User: The target is the beta subunit of pyruvate dehydrogenase E1 from Rhabditida: MSADFTLPIGVAKIERSGKDVTLTAHAMGVKYALDAAEQLQRQGIEAEVINLRTIRPLDIETIKKSVTKTHHLVTIDNGWPFGNIGAEIGSQVTESEAYDYLDGPIMRVTGVDVPMPYALPLELAALPTPTDVVKMVKKSMNMN

The starting binder is a nanobody, numbered sequentially along its chain: EVQLVESGGGLVQAGGSLRLSCVASGITISDNNNAWYRQPPGNERDWVATIGKKRISYADSVKGRFTVSRDNAKNTLYLQMNSLEPEDTATYYCWDAKSNIWGQGTLVTVSS

Modelled complex:
């Protein structure tokens, strides 16, 4: 168990430090973000992974501080029906002083919009993958 | 309707200078965040410089040689490139953060 169980509610945790891109995630998305960060490191990209821990309240100040350093933001959430946290983060960063520190577009990684008549395989297909995260990091950094 | 159009690229000998322009239409580039990127042949697109309301910053590889600026009256972003080197050969793109739009690119070739 990590020491993050002793942090105050509403305070995000930096799970991995980085200088090149900020990844935000919650719950299962944190694992995907960390796996993506490992893949990115092998390509020379140091991703900072922020575990949001809660989405209400949202610790936007930790995110803004990270973006001011990294100049790139990729938000990871598991999509529908509560897939608006990524858009909320993007909006708040864009409307804040952190906007002036962006060097590329903010990208959002979500689960696929697939109907849930197939409990197991569609549920897995709806989750973002580390490969999806890596792809969006490259778009945020305009690396195609 | 919204467009960014780069121009000013061409062939230049090492040590030379070029000035790239990026003209915006359909939007006003005032105190927005704007950037130049470049894509060397066969490589991924790299960040070059950003000009925003409170900051101007450069990639380490171009510091001291390149200057980003803009003319709000002409709605135009500029990149002055001095002391050009063959590794500066790339297609150069401009980006506008407010509209999240890219230009089509302009090719710069630096010969030795």
């Amino acid at each position: 168990m990590s020491a993050d169980f002793t942090l105050p509610i509403g305070v995000a945790k930096i799970e991995r430090s980085g200088k090149d891109v900020t990844l935000t995630a919650h719950a299962m998305g944190v694992k995907y973000a960390l796996d993506a960060a490992e893949q990115l490191q092998r390509q020379g990209i140091e991703a900072e992974v922020i575990n949001l821990r809660t989405i209400r309240p949202l610790d936007i100040e930790t995110i803004k501080k990270s973006v001011t350093k990294t100049h790139h933001l990729v938000t990871i959430d598991n999509g529908w029906p509560f897939g608006n946290i990524g858009a909320e983060i993007g909006s708040q960063v864009t409307e804040s002083e952190a906007y002036d520190y962006l060097d590329g577009p903010i990208m959002r990684v979500t689960g696929v919009d697939v109907p849930m008549p197939y409990a197991l395989p569609l549920e897995l297909a709806a989750l973002p993958t580390p490969t999806d995260v890596v792809k969006m990091v490259k778009k945020s950094m305009n690396m195609n | 309707e919204v467009q960014l159009v780069e121009s000013g690229g061409g062939l230049v000998q090492a040590g030379g200078s070029l000035r790239l322009s990026c003209v915006a239409s359909g939007i006003t580039i005032s105190d927005n965040n704007n950037a130049w990127y470049r894509q060397p042949p066969g490589n991924e697109r790299d960040w070059v410089a950003t000009i925003g309301k409170k900051r101007i910053s450069y990639a380490d590889s171009v510091k001291g040689r390149f200057t980003v600026s803009r003319d709000n009256a002409k709605n135009t972003l500029y990149l002055q490139m001095n002391s050009l080197e063959p590794e500066d050969t790339a297609t150069y793109y401009c980006w506008d953060a407010k509209s999240n739009i890219w230009g089509q690119g302009t090719l710069v070739t630096v010969s030795s």

Where do they meet?

Reply: The nanobody's CDR loops and framework cover target Y99 through P105, a helix end and the following loop. Its framework also reaches target K138, N142 and M143. Every structure and outcome here is computed rather than measured.

User: The first trial makes two binder replacements in CDR2, T50->D and R55->F. T50 hydrogen-bonds to target D103. R55 forms a salt bridge with D103 and hydrogen-bonds to the target backbone at D100, Y101 and L102. Would I get a better binder?

Reply: No, a far worse one is predicted, with no reliable pose. Removing a positive charge and adding a negative one beside target D103 may both hurt.

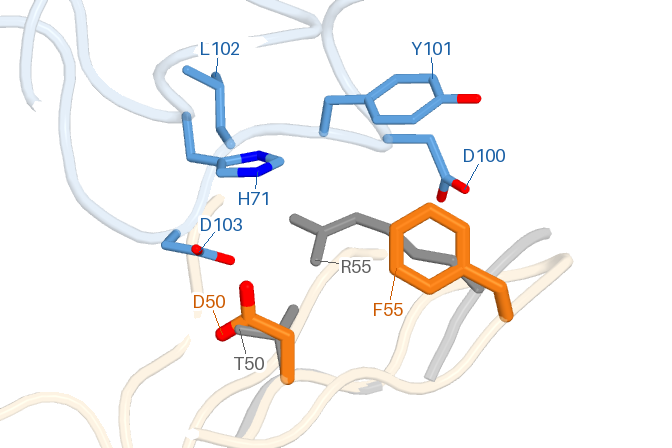
T50->D and R55->F on the parent's pose near target D100 and D103, with old side chains gray, new ones orange and target residues blue. Dashes in these pictures mark polar contacts in a single prediction; the text goes by what most predictions agree on, which may be fewer bonds.

User: Suppose R55->K alone changes that salt-bridging residue. Does the binder become poorer?

Reply: Yes, far poorer in the prediction, and the pose is uncertain. Lysine keeps the charge, but probably cannot match the several hydrogen bonds of arginine's guanidinium group.

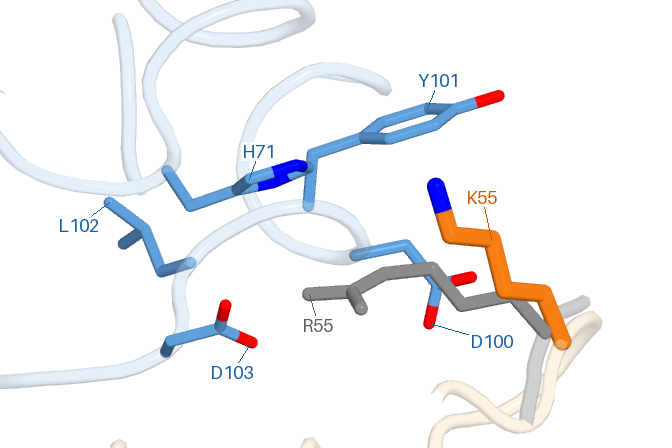
R55->K on the parent's pose, near target D100 through D103.

User: In CDR3, W95 lies against target D103, G104 and P105, while N100 grazes P105. How does affinity change with W95->F and N100->V?

Reply: Predicted affinity falls sharply, with no dependable pose. A smaller ring may cover the target loop poorly, though either replacement could be responsible.

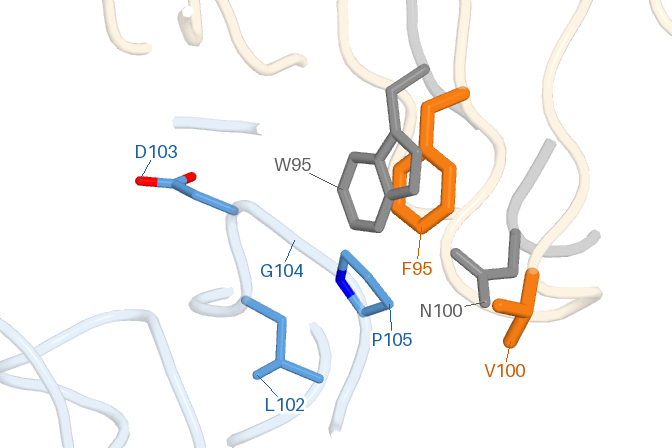
W95->F and N100->V near target D103, G104 and P105.

User: N33 in CDR1 touches target D100 and hydrogen-bonds to the L102 backbone. The backbone of K98 in CDR3 bonds to target Y99. Is N33->M with K98->R a gain-of-binding variant?

Reply: No, it is predicted to lose a great deal of binding. No convincing pose emerges, so contacts cannot explain why.

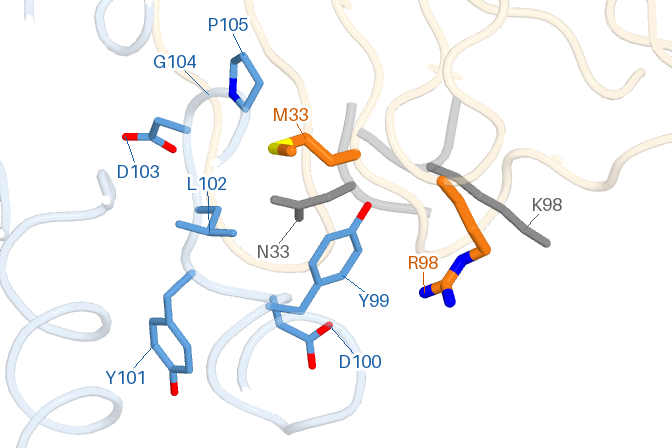
N33->M and K98->R near target Y99, D100 and L102.

User: At those same positions, does N33->P with K98->R damage the interface?

Reply: No, predicted binding benefits greatly, and this becomes the parent sequence. P33 rests against target Y99 and D100, R98 keeps the backbone bond, and R55 adds one from its own backbone to D100. Both trials contain R98, so position 33 separates them. Compact, rigid proline may fit and steady the loop where methionine cannot, although R98's share of the gain is unknown.

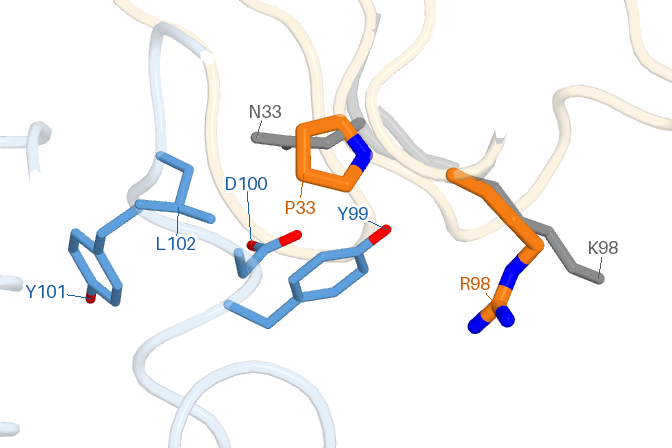
N33->P and K98->R near target Y99 and D100.

User: Binder N100 now sits against target P105. Would N100->L give me a better binder?

Reply: No, the model makes it far worse. Leucine finds no lasting contact, and R55 loses its hydrogen bonds with target D100. This position may favor a small polar residue, with disturbances spreading across the interface.

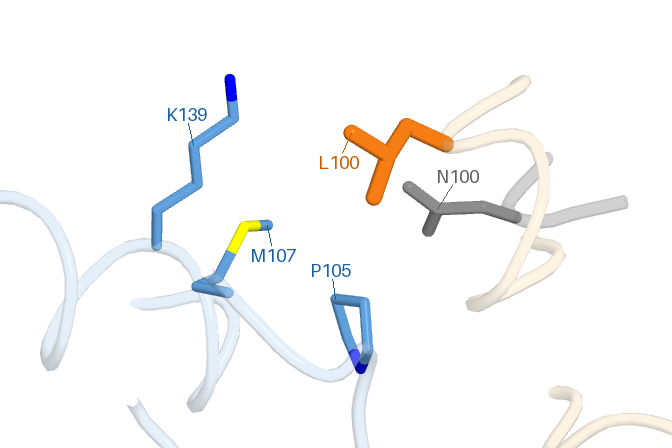
N100->L near target P105, M107 and K139.

User: Suppose K53->W and R55->Y are present. K53 bonds through its backbone to target D100, and R55 grips D100 through D103. Is the binder poorer?

Reply: Yes, it is expected to be far poorer, with no settled pose. Tyrosine cannot form the salt bridge, which could suffice as an explanation; tryptophan's effect remains unknown.

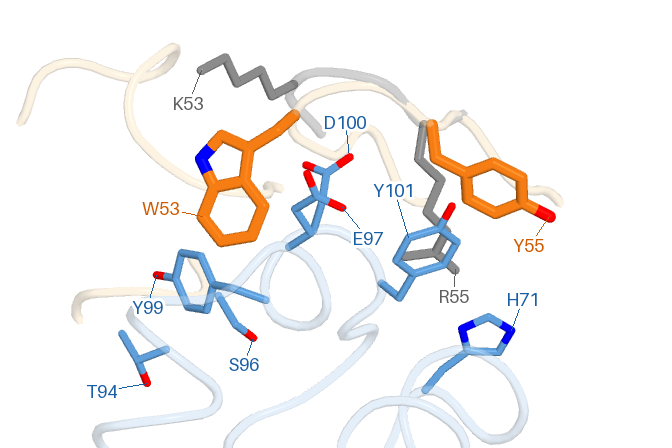
K53->W and R55->Y on the parent's pose, near target Y99, D100 and Y101.

User: What happens to affinity when R55->Y comes with N100->S, changing the partners of target D103 and P105?

Reply: Predicted affinity drops steeply, again without a trustworthy pose. Losing arginine is the likely common cause, so this says little about serine.

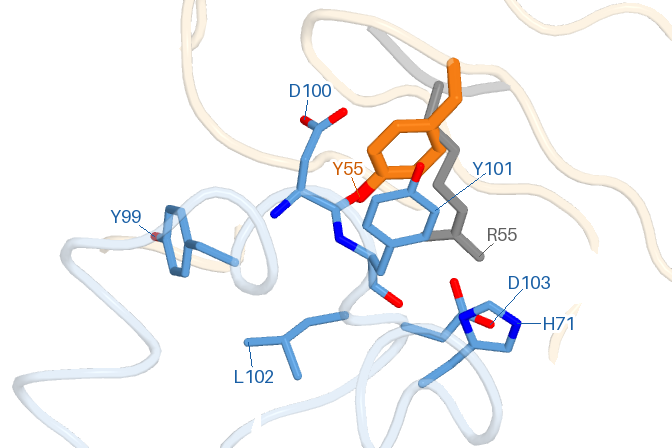
R55->Y on the parent's pose, near target D100 through D103.

User: G52 in CDR2 just brushes target D100, and A97 in CDR3 touches target Y99. Do G52->N and A97->M gain binding?

Reply: No, they lose binding in the prediction. N52 hydrogen-bonds to the target backbone at Y99, D100 and L102, and M97 meets G104 and P105. However, the pose shifts: binder P33 leaves target D100, while binder Y37 and W47 lose their contacts with D103. The new contacts apparently do not repay that rearrangement.

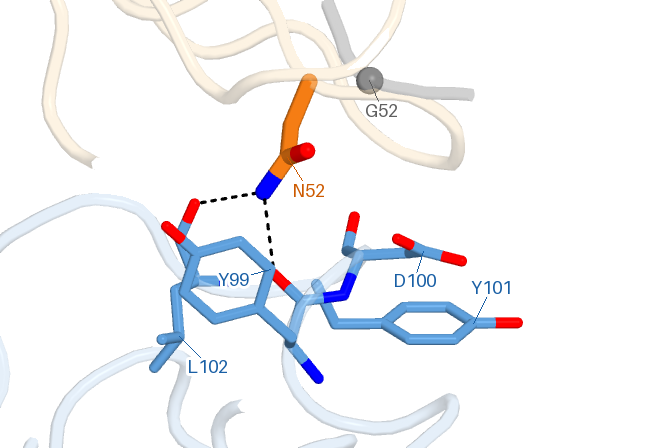
G52->N near target Y99, D100 and L102.

User: P33 rests on target Y99 and D100, while N34 has no regular partner. Do P33->T and N34->L damage the interface?

Reply: Yes, predicted binding suffers. T33 hydrogen-bonds to both target residues and R98 leans on Y99, while L34 remains unengaged. The contacts do not explain the loss; proline's rigidity may be missed, or leucine may disturb the nanobody.

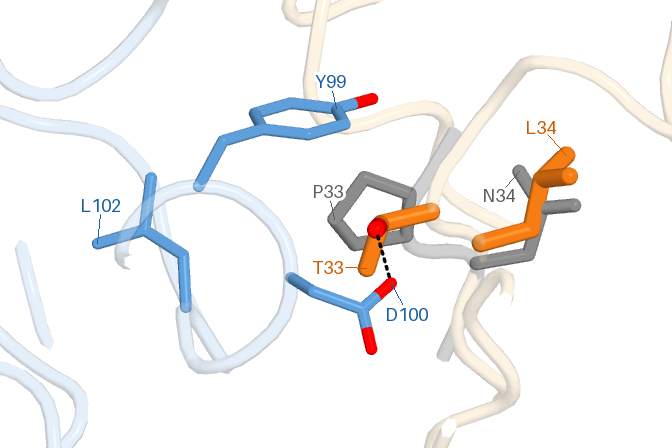
P33->T and N34->L near target Y99 and D100.

User: Would P33->I alone, at that contact with target Y99 and D100, make a better binder?

Reply: No, a worse one is predicted. Isoleucine touches the same residues, suggesting that proline's shape or backbone restraint matters beyond hydrophobic contact.

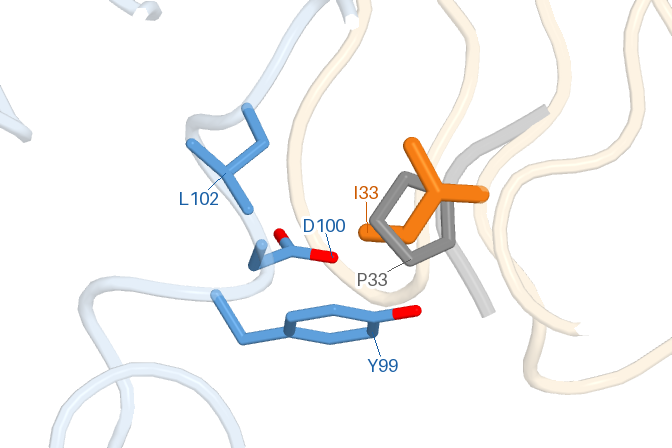
P33->I near target Y99, D100 and L102.

User: Suppose R55->S and R98->H replace the salt bridge partner of target D103 and the residue whose backbone bonds to target Y99. Is the binder poorer?

Reply: Yes, much poorer by prediction, with no credible pose. Serine lacks arginine's reach and charge, which probably matters, but histidine's contribution cannot be separated.

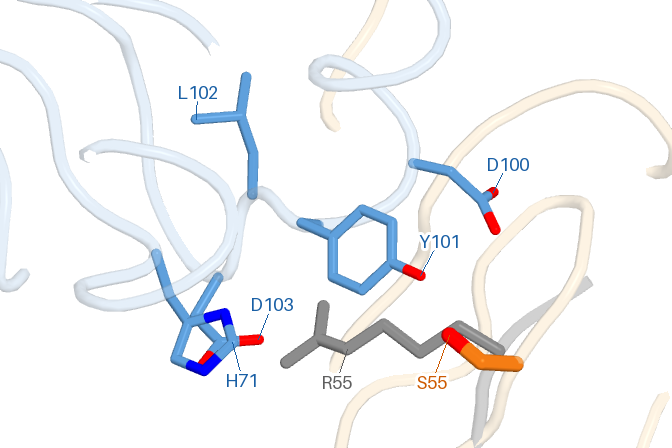
R55->S on the parent's pose, near target D100 through D103.

User: A97 touches target Y99, and binder N100 touches target P105. How does affinity respond to A97->W and N100->R?

Reply: Predicted affinity falls heavily, and the binder cannot be placed reliably. Either large side chain might crowd this surface.

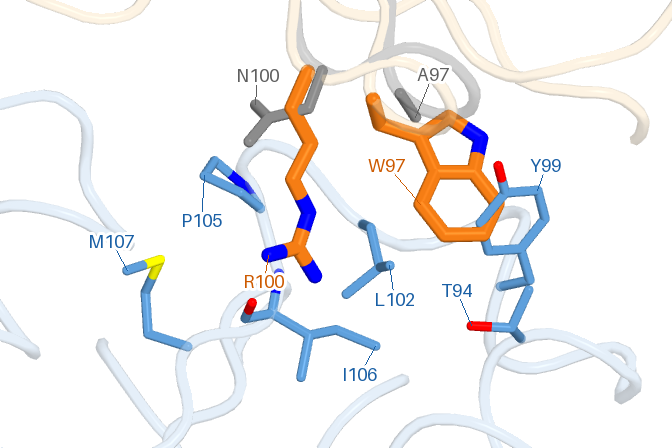
A97->W and N100->R on the parent's pose, near target Y99, L102 and P105.

User: N32 in CDR1 and G52 only skim target Y99 and D100, respectively. Is N32->Y with G52->V a gain-of-binding variant?

Reply: No, a large loss is predicted, and the pose is unresolved. Both variants that replace G52 fare worse, hinting at little room there, though each carries a second replacement.

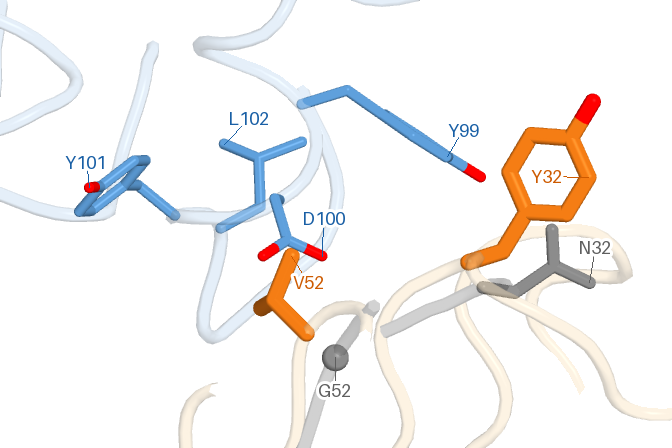
N32->Y and G52->V on the parent's pose, near target Y99 and D100.

User: Does A97->L, changing the small contact with target Y99, damage the interface?

Reply: No, predicted binding benefits, and this becomes the parent sequence. L97 touches both target Y99 and L102. Binder R45 gains a hydrogen bond to the target N142 backbone, while R98 loses its bond to Y99. Leucine probably fills a hydrophobic space that alanine leaves open.

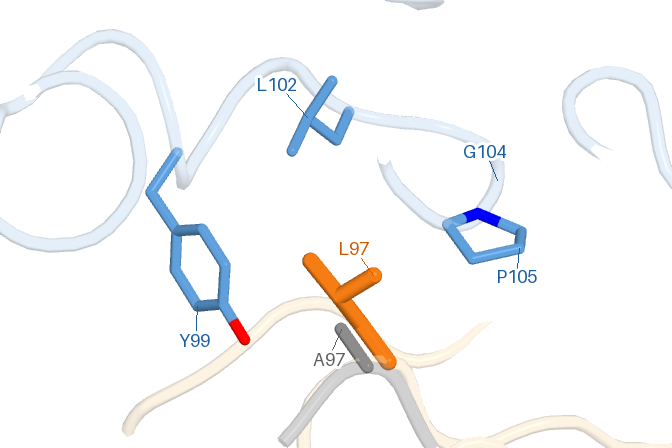
A97->L near target Y99 and L102.

User: Would N100->D, where the binder meets target P105, give me a better binder?

Reply: No, a roughly equivalent one is predicted, so the parent sequence stays. Aspartate only grazes P105, and binder E44 loses contact with target M143. Its similar size and polarity may explain why it is tolerated where leucine is not.

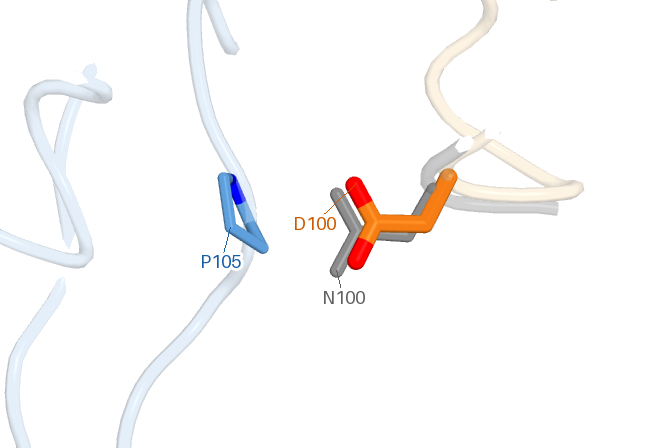
N100->D beside target P105.

User: Which design is best overall?

Reply: The one carrying N33->P, A97->L and K98->R, predicted to bind far better than the start: EVQLVESGGGLVQAGGSLRLSCVASGITISDNPNAWYRQPPGNERDWVATIGKKRISYADSVKGRFTVSRDNAKNTLYLQMNSLEPEDTATYYCWDLRSNIWGQGTLVTVSS

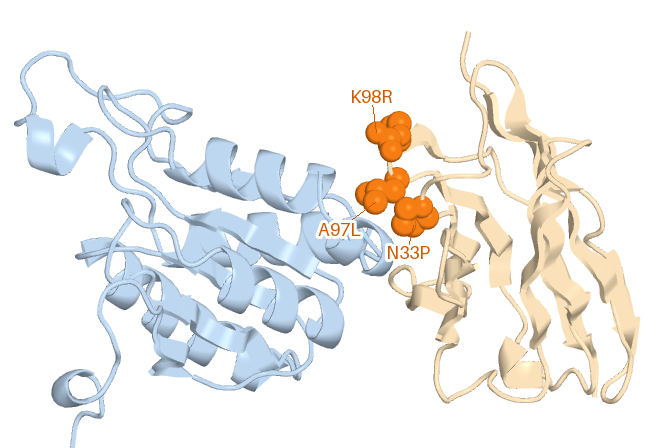
The final complex, with the target pale blue, the binder pale orange and side chains that differ from the start as orange spheres.

User: What does this target want from a binder?

Reply: The predictions favor arginine at binder position 55, pairing with target D103 and bonding to the backbone before it; even lysine fares badly. They favor proline at 33 against target Y99 and D100, leucine at 97 against target Y99 and L102, and a small polar residue, asparagine or aspartate, at 100.

Binder Y37, W47, T50 and W95 surround target D103, the K53 and K54 backbones hold target D100, and binder Y37, R45 and W102 meet target N142. These look worth keeping, though none is tested alone. The predictions argue against replacing R55 or P33 and against leucine at 100. More tentatively, they disfavor added bulk at 52, tryptophan at 97 and a negative charge beside target D103.